# Reading the interface between a minibinder and a Mut7-C protein

The starting design is a helical minibinder of 83 residues, set against the Mut7-C RNAse domain-containing protein from a Candidatus Jordarchaeia archaeon.

Target sequence: MSVYKEESYGGERRFACDAMLGRLARWLRLLGYYTFYSPKIGDNELLEVCIREDLNLLTRDVDFFKRATSCGLKVKLIQKNSFEEQFFEVAGFFGLNLSISPENSRCPECNGLIQSVDREEIKYKVSANTLDSYDAFWICTNCGQVYWRGRMWRSMTRIVERTKEKLKSRV

Starting design: QASPPQRARDRERVLARVRELLENQGPELQEALANWAAMALVFLGLDDPELREEVRALLSPALFERFQAFLREFKEEYERRHQ

Predicted complex (target, then binder):
């Protein structure tokens, strides 16, 4: 399938990750892509979810990949060992929009929607040191997890920028 | 049960996927088409005469027979799981 963008951008790809791809699922969510991930789900149920929700299945399991292919699912086998290489492969294959911002992200823990939130509303959920160090916070409207642009955000941004550069050099 | 707008979107998605799979000429991929279409009709609750006829019109007679065989198998399995 072509990795081509048309009038719709930033939200058309929807994913499911098998149990071995939890970190990839979290990053796809942070990029704003709906991504189903349940580490204890069985293969039959995952196939059904992919059909019901129109998901692109990502898996490291060769046998499951072959089965999903024989069932006509949209499925990609992820064979690279390092996370950055896995992310590069997926980003290129699906033509991901690599623009990240909390306002456009999904919750990496539960796939829910994230919105900005006042410090007063979350002061009991984070350390005083965090409240003193950061001035902008977001919260998942589904699970209540609080987020901010800390060290992990900076690491993620670096990998995304490296991925953008590598994709541009591929012609 | 999906809403009427969602059912309409699901119906269009099923037919679009069937057409996409038909563009692949290999026998293995044609078998995958029949398998997928049958599962989609069962899992999405779309197995009605109108959609079956649209699927029939897209497939060769032999491939449609495979689709119907898969459909019977999946419906029986689904019913067993929900007894």
């Amino acid at each position: 399938m072509s990795v081509y963008k048309e009038e719709s951008y930033g939200g058309e790809r929807r994913f499911a990750c098998d149990a071995m791809l939890g970190r990839l699922a979290r990053w796809l969510r942070l990029l704003g892509y709906y991504t189903f991930y349940s580490p204890k789900i069985g293969d039959n149920e995952l196939l059904e979810v992919c059909i019901r929700e129109d998901l692109n299945l990502l898996t490291r399991d060769v046998d499951f990949f072959k089965r999903a292919t024989s069932c006509g699912l949209k499925v990609k086998l992820i064979q690279k060992n390092s996370f950055e290489e896995q992310f590069f492969e997926v980003a290129g294959f699906f033509g991901l929009n690599l623009s990240i911002s909390p306002e456009n992200s999904r919750c990496p823990e539960c796939n829910g929607l994230i919105q900005s939130v006042d410090r007063e509303e979350i002061k009991y959920k984070v350390s005083a040191n965090t409240l003193d160090s950061y001035d902008a916070f977001w919260i998942c409207t589904n699970c209540g997890q609080v987020y901010w642009r800390g060290r992990m955000w900076r690491s993620m941004t670096r990998i995304v920028e490296r991925t953008k550069e590598k994709l541009k050099s591929r012609v | 049960q999906a809403s009427p707008p969602q059912r309409a979107r699901d119906r269009e998605r099923v037919l679009a996927r069937v057409r996409e799979l038909l563009e692949n000429q290999g026998p293995e991929l044609q078998e995958a088409l029949a398998n997928w279409a049958a599962m989609a009709l069962v899992f999405l609750g779309l197995d009605d005469p109108e959609l079956r006829e649209e699927v029939r019109a897209l497939l060769s007679p032999a491939l449609f027979e495979r689709f119907q065989a898969f459909l019977r198998e999946f419906k029986e399995e689904y019913e067993r799981r929900h007894q």

All structures and binding effects here are predicted by computation, and none is measured at the bench.

The binder's helix 2 lays Ala32, Asn35, Trp36, Met39, Phe43 and Leu44 across the target's Glu48, Ile51, Arg52 and Ser70 to Gly72. From helix 1, Arg13 and Arg17 hydrogen-bond to the target backbone at Ile51 and Gly72, respectively. Salt bridges join Arg13 to the target's Asp54, and Arg81, on helix 4, to its Glu48. Each trial mutates the incumbent, the best design so far.

## Trial 1

Problem: Would E20R/A32L/L44F count as an affinity-maturing change?

Solution: No, it sharply erodes predicted affinity, and the starting design stays. On helix 2, Ala32 rests against the target's Ser70 and Leu44 against its Arg52, while Glu20 on helix 1 has no steady partner. The variant cannot be placed with confidence. Two bulkier side chains may crowd the interface.

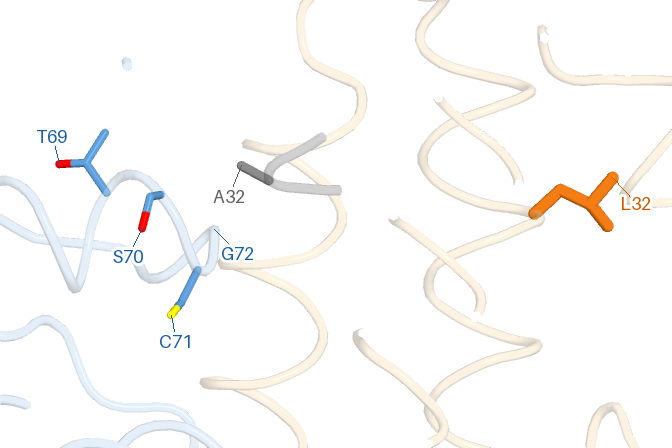
A32L laid onto the starting pose near the target's Ser70 and Cys71, with the old side chain gray, the new one orange and target residues blue. Only one of the repeated predictions is pictured each time, with dashes for its possible hydrogen bonds; the text counts only contacts that most of the models share.

## Trial 2

Problem: True or false: M39L/F70L makes this a weaker binder.

Solution: False, it is predicted to bind more strongly and becomes the incumbent. Leu39 on helix 2 covers the target's Ile51 and Cys71, as methionine does, and position 70 on helix 4 stays off the interface. Less flexible leucine may suit this hydrophobic patch, but neither mutation is tested alone. The contacts do not explain the gain: Arg13 loses its salt bridge, and Asn35 its packing against the target's Cys71.

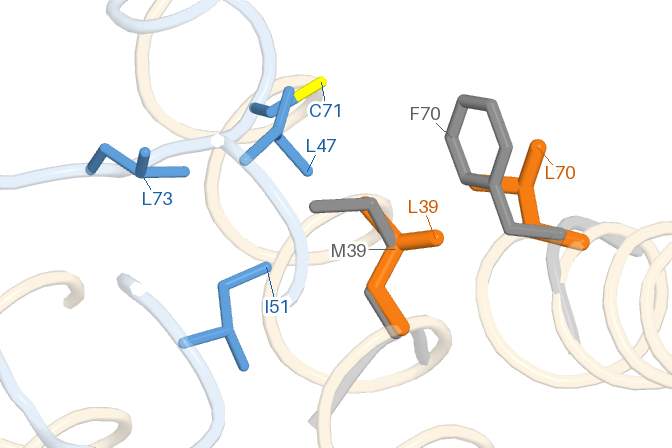
M39L/F70L, with the target's Leu47, Ile51, Cys71 and Leu73.

## Trial 3

Problem: If L33V/F74H is made, does binding suffer?

Solution: No, modelled binding actually improves, and both mutations carry forward. Neither position 33 on helix 2 nor position 74 on helix 4 steadily touches the target, before or after. The binder's Asn35 regains its packing against the target's Cys71, so the effect may be indirect, through how the helices settle.

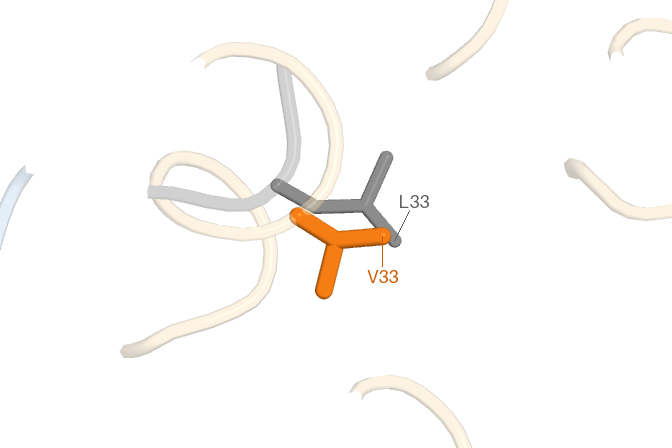
L33V, with no target residue near enough to draw.

## Trial 4

Problem: Would you call the result of N24I/A62E/L63V a stronger or weaker binder?

Solution: Stronger, by prediction, and it takes over as incumbent. The binder's loop residue Asn24 has no steady partner, whereas hydrophobic Ile24 lies against the target's Val3, Tyr4 and Lys5. Alongside it, Arg17 gains a hydrogen bond to the Val3 backbone and Glu23 a salt bridge to Lys5. Arg13 recovers its bridge to the target's Asp54, though Trp36 leaves the target's Ile51. Positions 62 and 63 on helix 4 remain out of contact, making Ile24 a plausible but unproven cause.

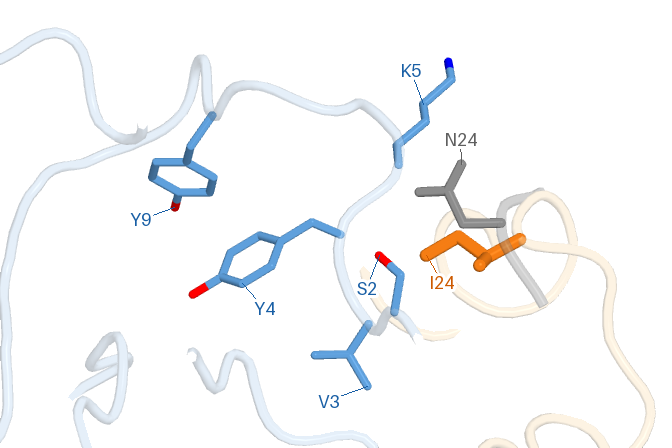
N24I beside the target's Val3, Tyr4 and Lys5.

## Trial 5

Problem: Does I24W/W36L/R81N mature affinity?

Solution: No, computed affinity falls steeply, and the incumbent stands. There, Ile24 holds the target's N-terminal loop, Trp36 spans its Cys71 to Leu73, and Arg81 meets its Asn44. The variant has no reliable pose. Tryptophan may be too large at 24, or leucine too small to replace the flat ring at 36.

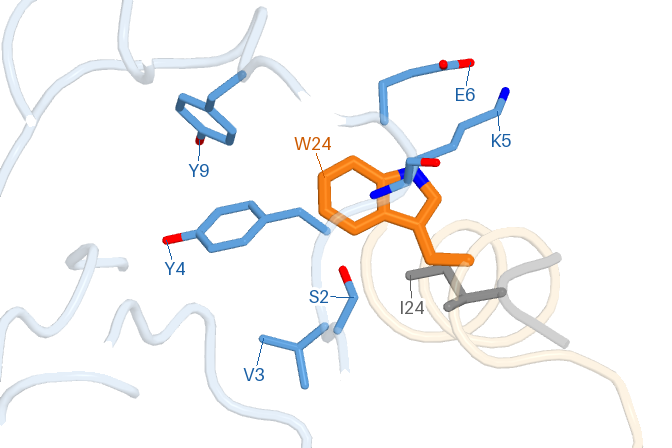
I24W laid onto the incumbent's pose, near the target's Val3, Tyr4 and Lys5.

## Trial 6

Problem: True or false: I24M/N35R/F43R weakens binding.

Solution: True, predicted binding is far weaker, so nothing carries forward. Besides replacing Ile24, this removes Asn35, which hydrogen-bonds to the target's Ser70 backbone, and Phe43, which covers its Glu48 and Ile51. No trustworthy pose emerges. Long, charged arginine may be a poor substitute for either a short amide or a hydrophobic ring.

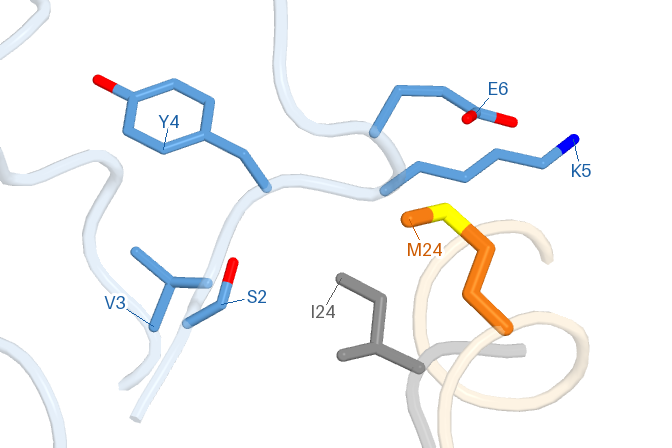
I24M overlaid on the incumbent's pose, with the target's Ser2 to Glu6.

## Trial 7

Problem: Would binding suffer with E28W/F43H?

Solution: Yes, it is expected to suffer greatly, and the pair is dropped. Glu28 on helix 2 only grazes the target's Met1, while Phe43 sits against its Glu48 and Ile51. The variant's placement is uncertain. Smaller, more polar histidine may cover Ile51 poorly, though the new tryptophan could also interfere.

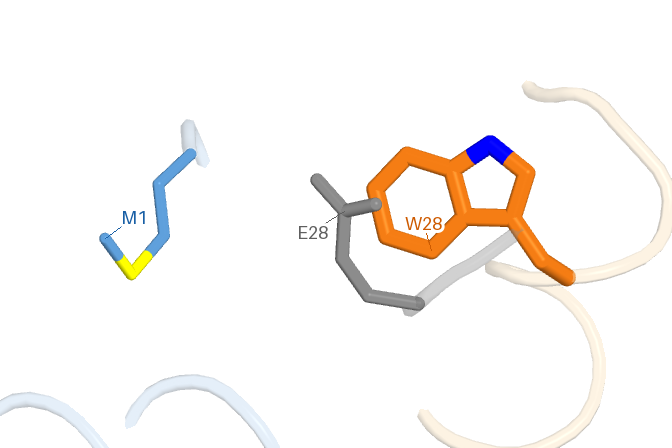
E28W laid onto the incumbent's pose, beside the target's Met1.

## Trial 8

Problem: Does A32S/L44M give a stronger or weaker binder?

Solution: Much weaker in the model, so the incumbent remains. Ser32 keeps alanine's contact with the target's Ser70, but Met44 meets the target's Ile51 where leucine meets Arg52. Phe43 picks up the target's Leu47, while helix 1 loses both salt bridges and its bond to the target's Val3. Modest changes on helix 2 may therefore shift the whole binder.

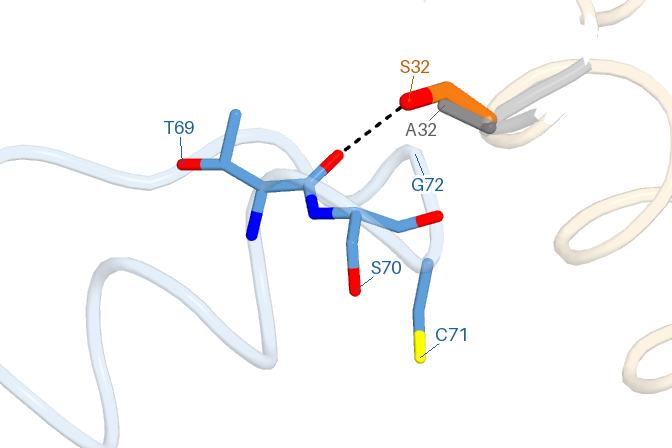
A32S with the target's Thr69 to Gly72.

## Trial 9

Problem: Is R13H/R81S an affinity-maturing change?

Solution: No, predicted affinity erodes badly, and both arginines stay. His13 still reaches the target's Ile51 backbone and Asp54, but lacks arginine's salt bridge and its bond to the target's Arg52 backbone, probably because histidine is shorter and mostly uncharged. Ser81 gives up the target's Asn44, and Arg17 lets go of its Val3 partner. Either mutation could be responsible.

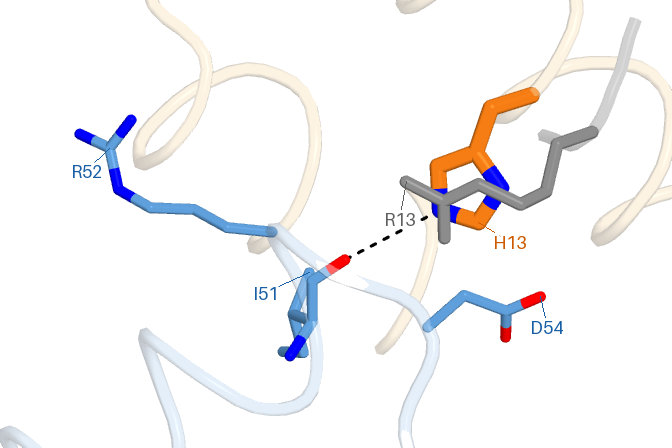
R13H with the target's Ile51, Arg52 and Asp54.

## Trial 10

Problem: True or false: L21F/I24L yields a weaker binder.

Solution: True, it is computed to be far weaker and is set aside. On helix 1, Phe21 keeps leucine's contact with the target's Gly72 and adds Val3. Leu24, however, retains only Val3 of isoleucine's three target partners, and Arg17, Ala32 and Trp36 each lose a contact. Isoleucine's branching may matter, or the new ring may wedge the surfaces apart.

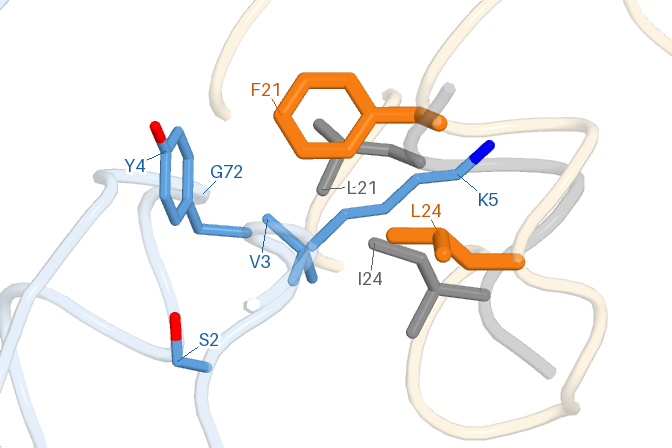
L21F/I24L with the target's Val3, Tyr4, Lys5 and Gly72.

## Trial 11

Problem: If N35M/Y78N is made, does binding suffer?

Solution: Yes, modelled binding suffers heavily, and the incumbent holds. Met35 still touches the target's Cys71 but has no amide to donate a hydrogen bond to its Ser70 backbone. On helix 4, Asn78 loses tyrosine's faint contact with the target's Glu48. Phe43 gains the target's Arg52, but Arg17, Glu23 and Ile24 each lose a hold on its N-terminal loop. Asn35 may help keep the binder aligned.

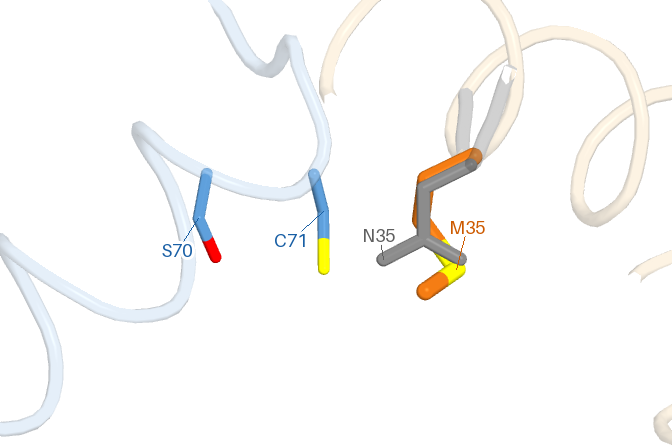
N35M beside the target's Ser70 and Cys71.

## Trial 12

Problem: Is the binder stronger or weaker after N35D/F43W/R81H?

Solution: Far weaker, as predicted, and none of the three is kept. The original residues meet the target at Ser70, Ile51 and Asn44, among others, whereas the variant finds no dependable pose. Aspartate cannot donate asparagine's hydrogen bond, and tryptophan may overfill phenylalanine's place, but these effects cannot be separated from losing Arg81.

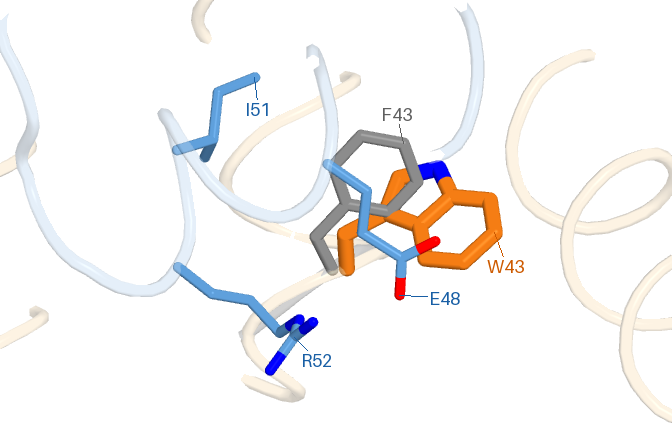
F43W overlaid on the incumbent's pose, with the target's Glu48, Ile51 and Arg52.

## Trial 13

Problem: Would E23Q/L29G/E73Q mature affinity?

Solution: No, it erodes computed affinity and is not adopted. Neutral Gln23 loses the salt bridge to the target's Lys5. Gly29 loses leucine's light touch on the target's Ser2 and may loosen helix 2, while position 73 on helix 4 stays out of contact. Trp36 and Leu44 gain the target's Ile51 and Arg81 bridges to its Glu48, apparently too little to offset losses that include both Arg17 and Ile24 leaving its Val3.

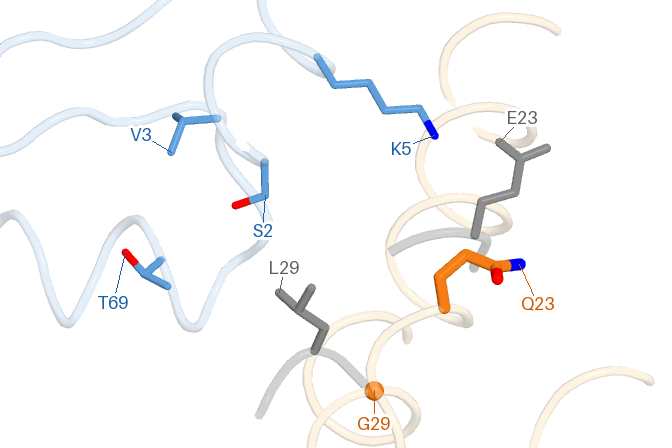
E23Q/L29G with the target's Ser2, Val3, Lys5 and Thr69.

## Trial 14

Problem: True or false: L22A/L39M/D48E weakens the binder.

Solution: True, it is predicted to be weaker, so the incumbent continues. Met39 covers the target's Ile51 and Cys71 just as leucine does, and binder positions 22 (helix 1) and 48 (a loop) have no steady partners either way. Arg81 gains a bridge to the target's Glu48, but Arg17 leaves the target's Val3 and Ile24 its Lys5. With trial 2, this suggests a preference for Leu39 without isolating it.

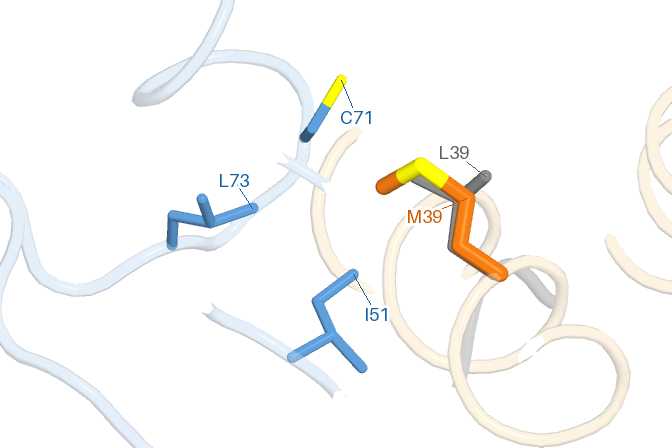
L39M with the target's Ile51, Cys71 and Leu73.

## Trial 15

Problem: Does binding suffer under E28Q/R81Q?

Solution: Yes, severely in the model, and the pair is discarded. Gln28 no longer brushes the target's Met1, and Gln81 hardly reaches its Asn44. Removing a positive charge near the target's Arg67 might seem helpful, yet Arg17, Glu23 and Ile24 all lose contacts with the target's N-terminal loop. The small local changes do not explain so large a fall.

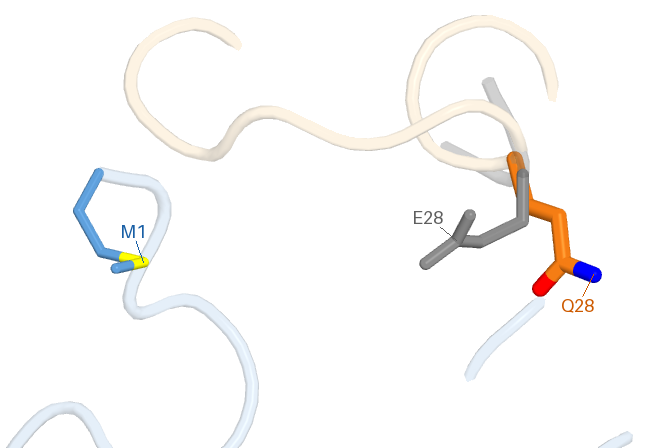
E28Q beside the target's Met1.

## Trial 16

Problem: Would you call R17Q/W36N a stronger or weaker binder?

Solution: Much weaker, by computation, leaving the incumbent in place. Arg17 ties together the target backbone at Val3 and Gly72, and Trp36 covers the target's Cys71 to Leu73. The variant cannot be positioned reliably, perhaps because two smaller amides lack the reach and surface to hold this shared patch.

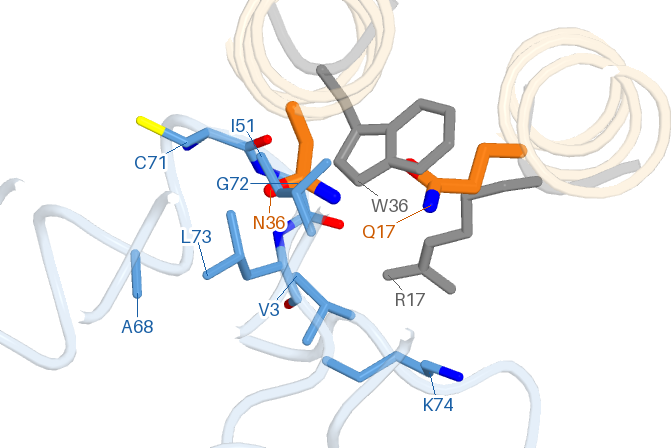
R17Q/W36N laid onto the incumbent's pose, with the target's Val3, Cys71, Gly72 and Leu73.

## Trial 17

Problem: Does R13L/L21M/I24V qualify as affinity-maturing?

Solution: No, expected affinity drops sharply, and the mutations are rejected. In the incumbent, Arg13 bonds to the target's Ile51, Arg52 and Asp54, Leu21 rests on its Gly72, and Ile24 covers its Val3 to Lys5. No convincing pose is found for the variant. Leucine cannot supply arginine's polar bonds, a likely cost, though the other two mutations may contribute.

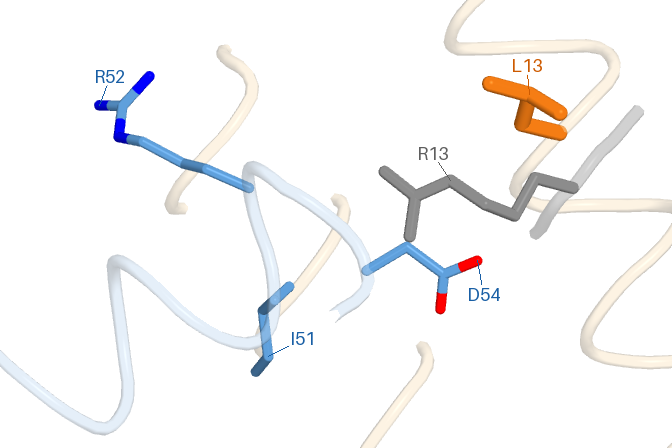
R13L with the target's Ile51, Arg52 and Asp54.

## The final design and what the target wants

The best design comes from trial 4. It carries N24I/L33V/M39L/A62E/L63V/F70L/F74H and is predicted to bind far better than the start, with a confidently modelled interface.

Final design: QASPPQRARDRERVLARVRELLEIQGPELQEAVANWAALALVFLGLDDPELREEVRALLSPEVFERFQALLREHKEEYERRHQ

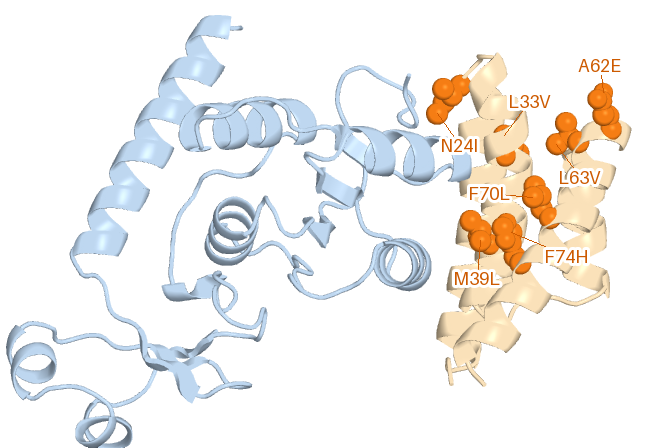
The whole final complex, with the target pale blue, the binder pale orange and side chains that differ from the start as orange spheres.

The predictions favor a largely hydrophobic face on the binder's helix 2. Small Ala32 sits by the target's Ser70, broad Trp36 over its Cys71 to Leu73, Leu39 and Phe43 around its Ile51, and Leu44 against its Arg52, while Asn35 supplies an amide for the target backbone. On helix 1, they favor long, positive side chains at 13 and 17 for backbone bonds and the bridge to the target's Asp54, along with Leu21 by its Gly72. Acidic Glu23 and branched, hydrophobic Ile24 extend the interface onto the target's N-terminal loop. Arg81 also appears worth keeping, since every variant replacing it fares far worse.

The predictions discourage extra bulk at binder positions 21 and 32, shrinking Trp36, exchanging Ile24, Asn35 or Phe43, and removing the charges at 13, 17 and 23, although each warning rests on combined mutations. Above all, they favor preserving the hold on the N-terminal loop: every losing variant with a clear pose lacks the bond from the binder's Arg17 to the target's Val3.